# Binding a Helical Face with Greasy Patches and Scattered Charge

The target here is an ABM domain-containing protein from Candidatus Marinimicrobia, and the binder is a nanobody. The site is mostly helical surface, and it poses a mixed problem. Small greasy residues and a tryptophan sit among several histidines, with acidic and basic side chains close by. A binder must cover the greasy parts while giving the polar and charged groups suitable partners. Everything below, structures and outcomes alike, is computed; nothing has been measured.

Target sequence: MIESIDEYVIKPEYRARFELTFGPGGAWDHMFSRCEGYRGTTVLRDTETPERFLVVNLWDSVEHRDKALKKHEEALSHVRTDLNAWTESEMYQGVFTVLVKAIVRPRHFGRQSSKERRY

Starting binder sequence: QVQLVESGGGLVQAGGSLRLSCAASGITVDDASMAWYRQDPGKQRALVARIFFLGTPKYDDSVKGRFTISRDNAKNTVHLQMNSLKPEDTAVYYCNAYDIETGEHYWGQGTQVTVSS

The two are predicted to dock like this:
């Protein structure tokens, strides 16, 4: 399992459009949601630098990602042209193997009975 | 079914203006990458202007500052405002829609633009 990470700097007037691009029904969803090995996209916004975003894509493998990118290379070029029109350049790009995901679970009461029924 | 219908072509003197329109059906212009191409006799169609689906315009260098591409989402129509026309702008102009979802290109029938000196 791999994650690709792409950094963008997006001007205020385009931030809503940027989020829509990667949301359900957006262009990214249309390109990749039916591709073998695509697992989803997370859009992160820097809490201290509100113009800075990371787009994180999850794939089963590098091979699945590369096949999907090639299959949709024309559509991807249109989306990237829009995204790049309002930034000087993409800043960071990297592809990573997922080694560990540690998930913090909500604390559970013993029997799921914090509301006692009197009957 | 996708259909694109161009209008607004014609004969105009150099320095004049025309406004081309492309009415779309079966596709939403706001969800597509819309473009105008030109074709000269014996040549392949060449990109004149494109408006990407998020609204970014791009122009061939020969028309920058003279032509403006725009969308009218209410009428599902794309326009090419052509100002300061030159005889070399004479061509058949085609509307193109690129559907991001299907990866398909659609074409109109073309409209003739003729610029006399």
């Amino acid at each position: 399992m791999i994650e690709s990470i792409d950094e963008y700097v997006i001007k205020p007037e385009y931030r809503a459009r940027f989020e829509l691009t990667f949301g359900p029904g957006g262009a990214w969803d249309h390109m990749f949601s039916r591709c073998e090995g695509y697992r989803g996209t997370t859009v992160l916004r820097d809490t201290e630098t509100p113009e800075r975003f990371l787009v994180v894509n999850l794939w089963d493998s590098v091979e699945h990602r590369d096949k999907a990118l090639k299959k949709h290379e024309e559509a991807l070029s249109h989306v990237r042209t829009d995204l790049n029109a309002w930034t000087e350049s993409e800043m960071y790009q990297g592809v990573f193997t997922v080694l560990v995901k540690a998930i913090v679970r909500p604390r559970h009461f013993g029997r799921q009975s914090s509301k006692e029924r009197r009957y | 079914q996708v259909q694109l219908v161009e209008s607004g072509g014609g004969l105009v003197q150099a320095g004049g203006s025309l406004r081309l329109s492309c009415a779309a059906s079966g596709i939403t212009v706001d969800d597509a990458s819309m473009a105008w191409y030109r074709q000269d006799p014996g040549k392949q169609r060449a990109l004149v202007a494109r408006i990407f689906f998020l609204g970014t315009p791009k122009y061939d260098d020969s028309v920058k500052g003279r032509f403006t591409i725009s969308r009218d989402n209410a009428k599902n129509t794309v326009h090419l405002q052509m100002n300061s026309l030159k005889p070399e702008d004479t061509a058949v102009y085609y509307c193109n829609a690129y559907d991001i979802e299907t990866g398909e290109h659609y074409w109109g029938q073309g409209t003739q633009v003729t610029v006399s000196s």

Numbering simply runs along each chain. In the starting model, three binder loops meet the target. From CDR1, Ser33 hydrogen-bonds to target His78. From CDR2, Arg50 and Phe52 pack on His78, Phe53 lies on Ala27 and Val79, and Leu54 and Thr56 gather around Asp82. From CDR3, Tyr98 and Ile100 cover Ala75 and His78, Glu101 touches His30, and His105 hydrogen-bonds to Glu74. This design is the first parent.

## Step 1: Arg50His, Thr56Asp and Ile100Ser

If we introduced Arg50His and Thr56Asp in CDR2 with Ile100Ser in CDR3, should we expect the binder to improve?

Prediction: No, expect a large decline. In the parent, Arg50 packs on target His78, Thr56 hydrogen-bonds to Asp82, and Ile100 covers Ala75 and His78. The model finds no reliable placement for the variant, so its contacts can't be compared. One plausible factor is that Asp56 would put a negative charge beside the target's Asp82. The parent stays.

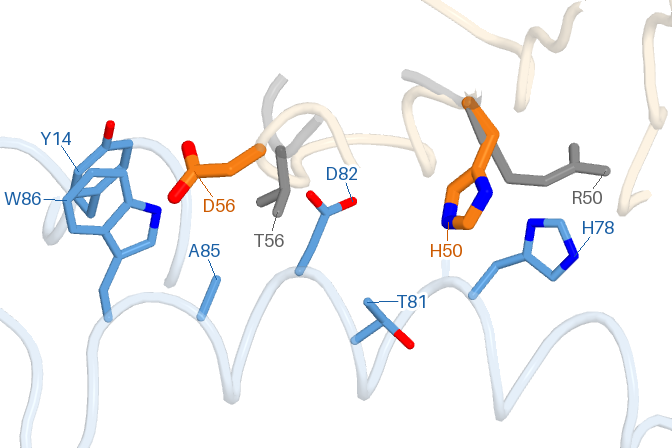
Arg50His and Thr56Asp laid onto the parent's pose near target His78, Asp82 and Ala85, with old side chains gray, new ones orange and target residues blue. Each close-up shows one of several predicted models, with close polar atoms joined by dashes; the text goes by what most predictions agree on, which may be fewer bonds.

## Step 2: Phe52His, Tyr98Phe and Ile100Leu

What would you expect if Phe52His, Tyr98Phe and Ile100Leu were applied together and tested against the target?

Prediction: Expect much weaker binding, probably. Phe52 in CDR2 packs on target His78, Thr81 and Asp82; Tyr98 in CDR3 hydrogen-bonds to the backbone of Ala75. The variant's pose is too uncertain to read. Histidine is more polar than phenylalanine, which may suit position 52 poorly, but the three edits can't be separated. The parent is unchanged.

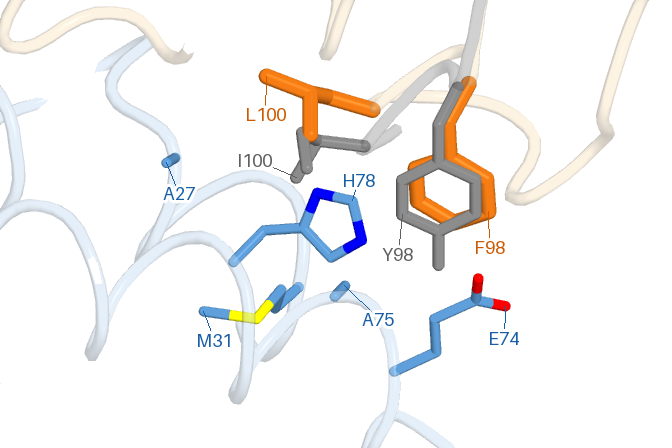
Tyr98Phe and Ile100Leu laid onto the parent's pose near target Ala27, Glu74, Ala75 and His78.

## Step 3: Phe52Leu, Gly55Lys and Tyr98His

Would you expect Phe52Leu, Gly55Lys and Tyr98His to destabilise the binder–target complex?

Prediction: Yes, the complex is likely destabilised, and by a wide margin. Gly55, in CDR2, only grazes target Asp82 in the parent. A lysine there could in principle attract that acid, yet the trio leaves the model without a trustworthy pose. The loss of an aromatic side chain at 52 may contribute. We keep the parent.

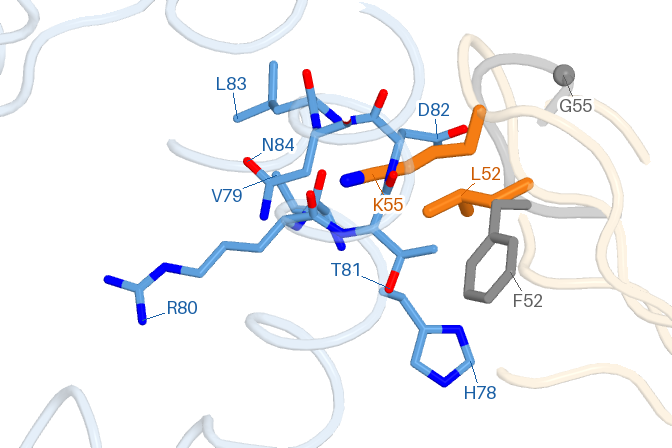
Phe52Leu and Gly55Lys laid onto the parent's pose near target His78, Thr81 and Asp82.

## Step 4: Phe52Ile, Phe53Trp and Gly55Leu

If we introduced Phe52Ile, Phe53Trp and Gly55Leu, all in CDR2, should we expect a better binder?

Prediction: No, expect a steep decline. Parent Phe53 packs on target Ala27 and Val79, and its backbone hydrogen-bonds to Asp82. With all three edits, the binder's position can't be modelled with confidence. Trp53 and Leu55 are both bulkier than what they replace, so crowding is a possible cause, though not a demonstrated one. The parent holds.

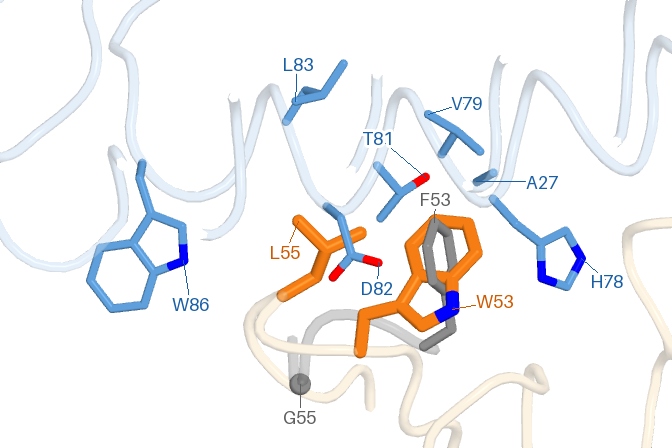
Phe53Trp and Gly55Leu laid onto the parent's pose near target Ala27, Val79, Asp82 and Trp86.

## Step 5: Ser33Pro and Tyr98Ile

What would you expect if Ser33Pro in CDR1 and Tyr98Ile in CDR3 were tested against the target?

Prediction: Expect far weaker binding, likely. Ser33 hydrogen-bonds to target His78, and the Tyr98 side chain hydrogen-bonds to the backbone of Ala75. Neither proline nor isoleucine has a side chain that can hydrogen-bond, which may explain the result. The modelled pose is again unreliable, so the lost contacts can't be confirmed. The parent remains.

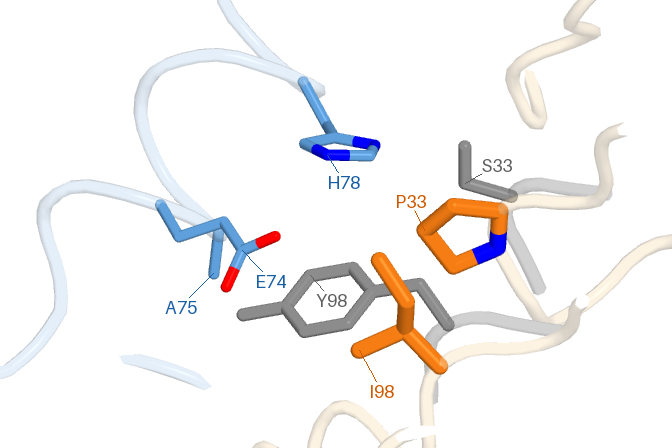
Ser33Pro and Tyr98Ile laid onto the parent's pose near target Glu74, Ala75 and His78.

## Step 6: Gly103Glu

Would you expect Gly103Glu, a single edit in CDR3, to destabilise the complex?

Prediction: No, the complex is likely stabilised. Gly103 makes no steady contact with the target. Glu103 hydrogen-bonds to target His72 and packs on His72 and Ala75, while Phe53 also comes to rest on His78. The likely reason is that a polar, acidic side chain gives His72 a partner it lacked. This variant becomes the parent.

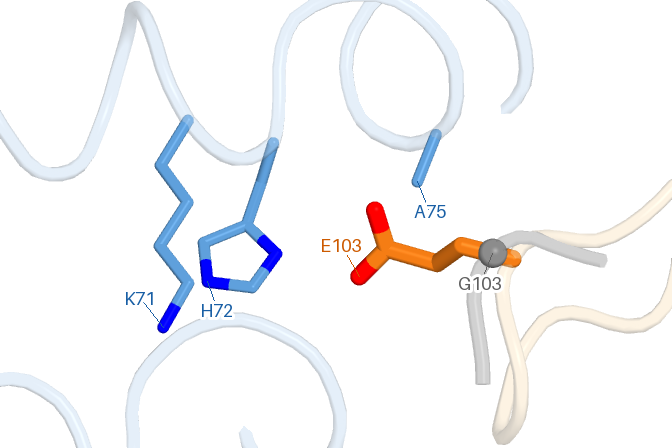
Gly103Glu near target Lys71, His72 and Ala75.

## Step 7: Glu101Leu

If we introduced Glu101Leu in CDR3, should we expect the binder to improve?

Prediction: No, expect no meaningful change. Glu101 packs on target His30, and so does Leu101. Elsewhere, Gly55 gains a backbone hydrogen bond to Asp82 and Ile100 touches His78, while Phe53 loses His78. It seems the acid's charge contributes little here. The parent keeps Glu101.

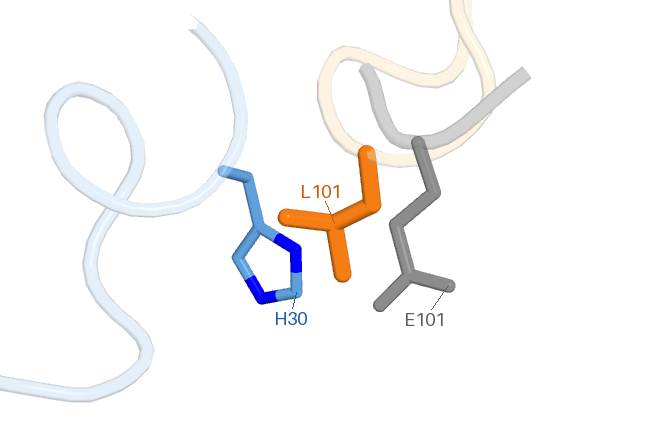
Glu101Leu near target His30.

## Step 8: Phe52Tyr, Leu54Phe and Tyr98Phe

What would you expect if Phe52Tyr, Leu54Phe and Tyr98Phe were applied together?

Prediction: Expect stronger binding, probably. Tyr52 keeps the packing on target His78 and Thr81. Phe54 still reaches Asp82 and Trp86, and adds contact with Arg17. Phe98 gives up the hydrogen bond to the Ala75 backbone but still covers Glu74, Ala75 and His78. The larger aromatic at 54 may help, though the edits aren't separated. This triple variant is the new parent.

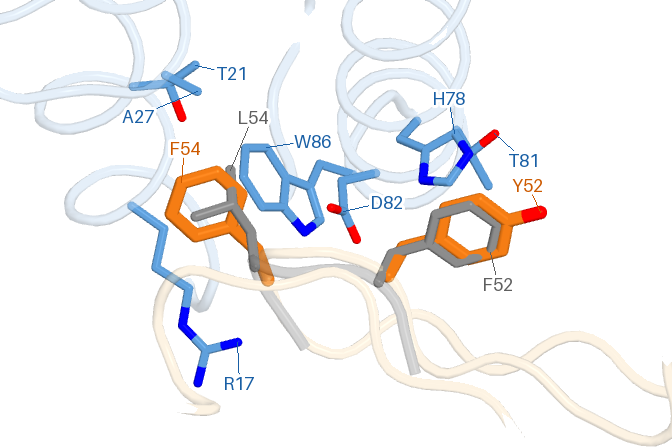
Phe52Tyr and Leu54Phe near target Arg17, His78, Asp82 and Trp86.

## Step 9: Glu103Val

Would you expect Glu103Val to destabilise the complex?

Prediction: Yes, the complex is likely destabilised, and severely. Glu103 hydrogen-bonds to target His72; Val103 scarcely meets it and no longer packs on Ala75. Glu101 picks up a salt bridge with target Arg34, which evidently doesn't compensate in the model. Valine's hydrocarbon side chain can't replace the hydrogen bond, a likely reason for the drop. Glu103 stays in the parent.

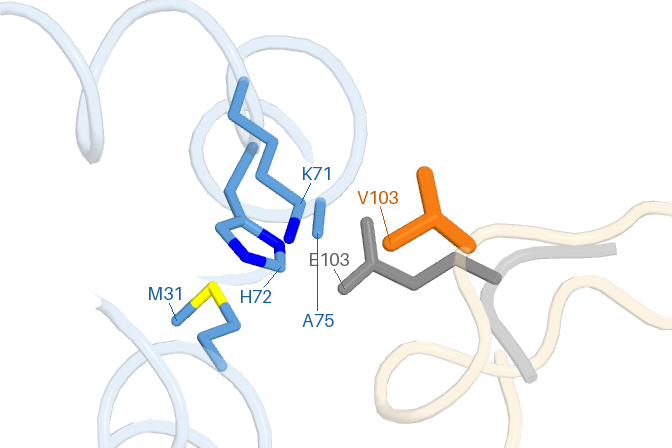
Glu103Val near target Lys71, His72 and Ala75.

## Step 10: Phe53Leu, Glu103Gln and His105Tyr

If we introduced Phe53Leu, Glu103Gln and His105Tyr, should we expect improvement?

Prediction: No, expect a decline. Gln103 keeps the hydrogen bond to target His72 and adds one to the Lys71 backbone, and Tyr105 keeps its hydrogen bond to Glu74. Leu53, however, loses the packing on His78 and Val79. Its smaller, non-aromatic side chain is a reasonable suspect, but the other edits could share the blame. The parent is retained.

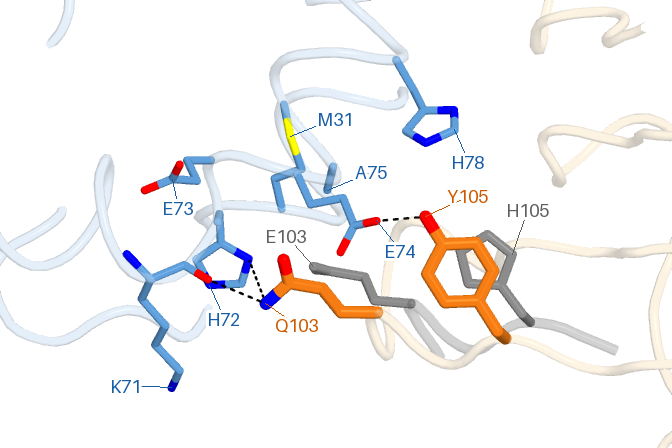
Glu103Gln and His105Tyr near target Lys71, His72, Glu74 and Ala75.

## Step 11: Glu101Leu

What would you expect if Glu101Leu were tried again, now on the parent with Tyr52, Phe54, Phe98 and Glu103?

Prediction: Expect roughly unchanged binding. As before, both side chains pack on target His30. The contact seems to depend little on whether the side chain is charged or greasy. Glu101 remains in the parent.

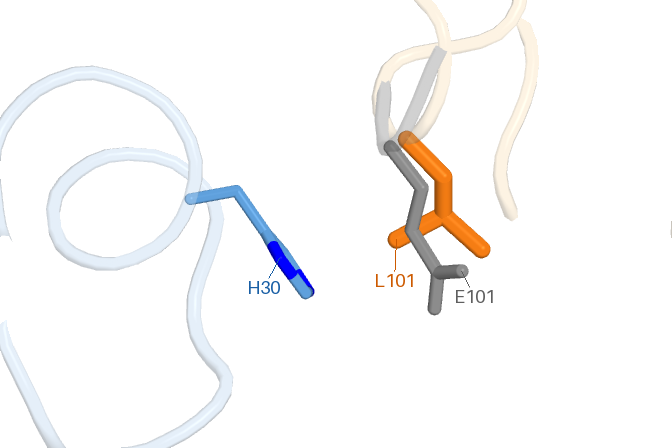
Glu101Leu near target His30.

## Step 12: Phe54Leu

Would you expect Phe54Leu, made alone in CDR2, to destabilise the complex?

Prediction: Yes, the complex is likely destabilised. Leu54 keeps the backbone hydrogen bonds to target Arg17 and Asp82 and the packing on Asp82 and Trp86, but no longer packs on Arg17. A smaller side chain without an aromatic ring probably covers less of this surface. Phe54 stays.

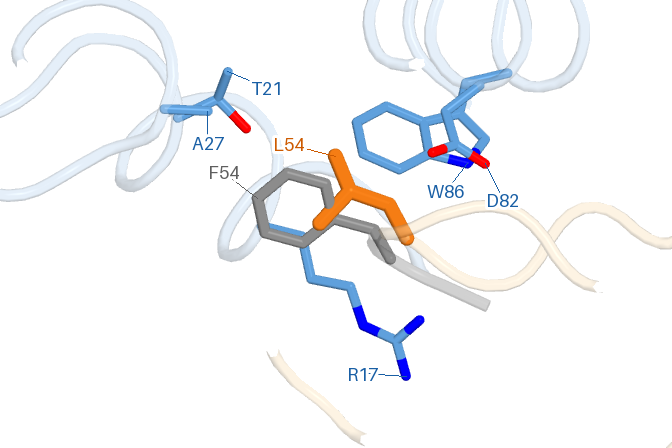
Phe54Leu near target Arg17, Asp82 and Trp86.

## Step 13: Ala32Ser, Ile100Leu and Glu101Leu

If we introduced Ala32Ser in CDR1 with Ile100Leu and Glu101Leu in CDR3, should we expect the binder to improve?

Prediction: Yes, improvement expected. Yet the listed contacts hardly move: position 32 makes none that is steady, residue 100 packs on target Ala27 and His30 either way, and residue 101 stays on His30. The contacts don't explain the gain, and no single edit can claim it. All three enter the parent.

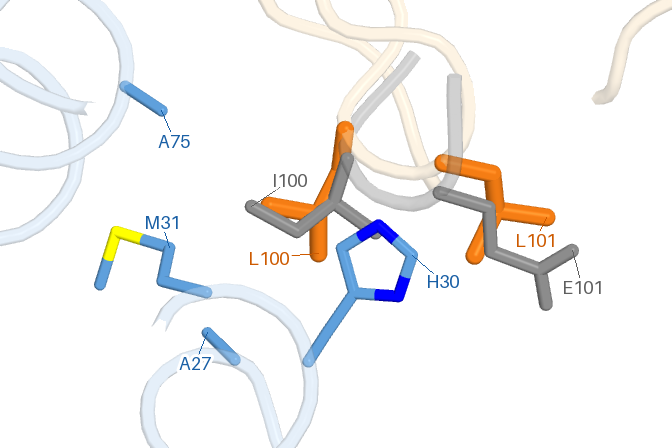
Ile100Leu and Glu101Leu near target Ala27, His30 and Ala75.

## Step 14: Tyr52Gly, Lys58Gln and Leu100Gln

What would you expect if Tyr52Gly, Lys58Gln and Leu100Gln were applied to the binder?

Prediction: Expect much weaker binding, likely. Gln58 still packs on target Thr81, and Gln100 on Ala27 and His30. Gly52 loses the packing on His78 and Thr81, and nearby Thr56 loses its backbone hydrogen bond to Asp82. Glycine has no side chain to cover the surface, which probably matters, although the edits came together. The parent stands.

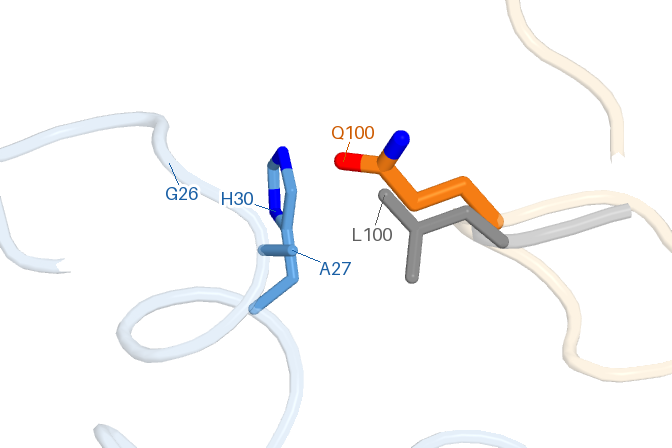
Leu100Gln near target Gly26, Ala27 and His30.

## Step 15: Phe54Tyr and Asp99Ser

Would you expect Phe54Tyr in CDR2 and Asp99Ser in CDR3 to destabilise the complex?

Prediction: No, the complex is likely stabilised. Tyr54 keeps the packing on target Ala27, Asp82 and Trp86, adds Arg17 and Thr21, and its side chain hydrogen-bonds to the Ala27 backbone. Residue 99 has no steady contact before or after. Tyrosine offers both a ring and a polar group, a plausible source of the gain, though Ser99 isn't ruled out. Both edits join the parent.

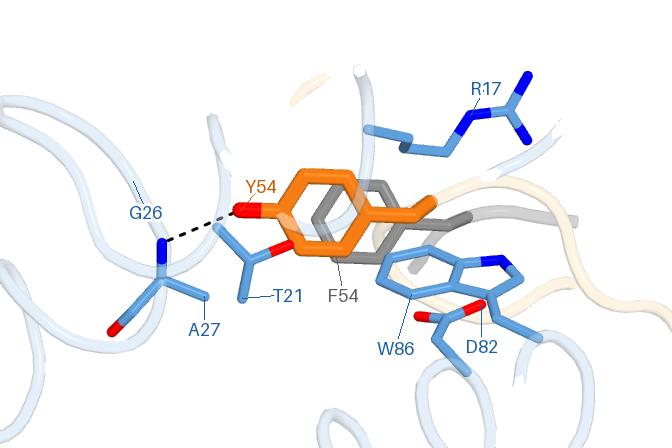
Phe54Tyr near target Arg17, Thr21, Ala27, Asp82 and Trp86.

## Step 16: Ser32Ala, Tyr54Leu and Leu101Phe

If we introduced Ser32Ala, Tyr54Leu and Leu101Phe, should we expect a better binder?

Prediction: No, expect a large decline. Phe101 still packs on target His30, and position 32 remains without steady contact. Leu54 loses the hydrogen bond to the Ala27 backbone and the packing on Arg17 and Ala27. Losing tyrosine's ring and polar group likely hurts, but the size of the drop can't be pinned on it alone. The parent is kept.

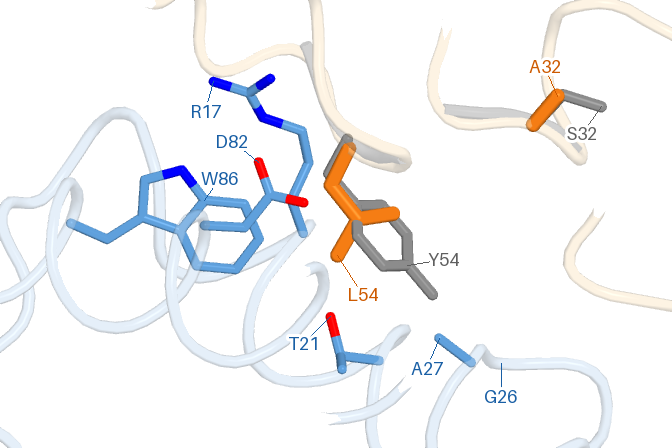
Ser32Ala and Tyr54Leu near target Arg17, Thr21, Ala27 and Trp86.

## Step 17: Tyr52Phe, Tyr54Leu and Leu101Glu

What would you expect if Tyr52Phe, Tyr54Leu and Leu101Glu were tested against the target?

Prediction: Expect weaker binding, probably. Phe52 holds the packing on target His78 and Thr81. Leu54 gives up Arg17, Thr21 and Ala27, and Glu101 now hardly meets His30. The smaller, non-aromatic residue at 54 is again a likely contributor, not an isolated one. The parent is not replaced.

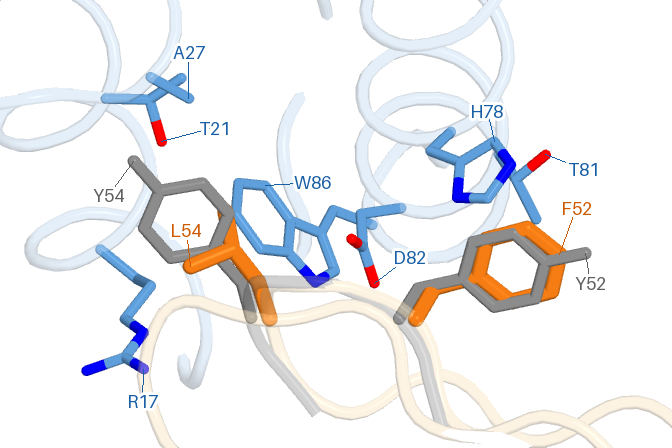
Tyr52Phe and Tyr54Leu near target Arg17, Ala27, His78, Thr81 and Asp82.

## The final design

The parent from Step 15 is therefore the best design overall, predicted to bind far better than the start.

Final binder sequence: QVQLVESGGGLVQAGGSLRLSCAASGITVDDSSMAWYRQDPGKQRALVARIYFYGTPKYDDSVKGRFTISRDNAKNTVHLQMNSLKPEDTAVYYCNAFSLLTEEHYWGQGTQVTVSS

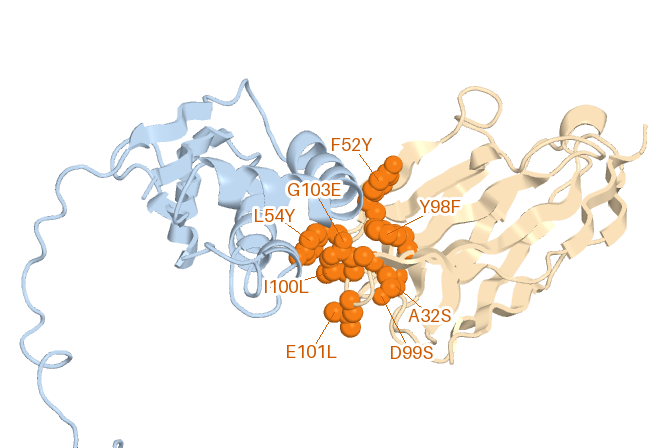
The whole final complex, with the target in pale blue, the binder in pale orange and the side chains that differ from the start as orange spheres.

## What this target wants from a binder

The predictions favor an aromatic CDR2 surface. Position 54 gives the clearest lesson: leucine is worse than phenylalanine when tested alone, and tyrosine, which reaches target Arg17, Thr21 and Ala27, sits in the best design. At 52, phenylalanine or tyrosine covers His78 and Thr81, while every set containing histidine, leucine, isoleucine or glycine fares far worse. Phe53 is best left alone, since sets with tryptophan or leucine there decline.

In CDR3, position 103 calls for a side chain that can hydrogen-bond to His72. Glutamate gains and valine loses in single edits; glutamine keeps the bond, but its own effect is unresolved. Phe98 works in the best design, and a greasy residue at 100 suits Ala27 and His30. Position 101 tolerates glutamate or leucine.

More tentatively, the predictions favor keeping Ser33 and Arg50 against His78, Thr56 against Asp82, and His105 against Glu74. What to avoid is an acid at 56 facing Asp82, bulk at 55, and small or non-aromatic residues at 52 and 54. The warnings for 55 and 56 rest only on edits made in combination.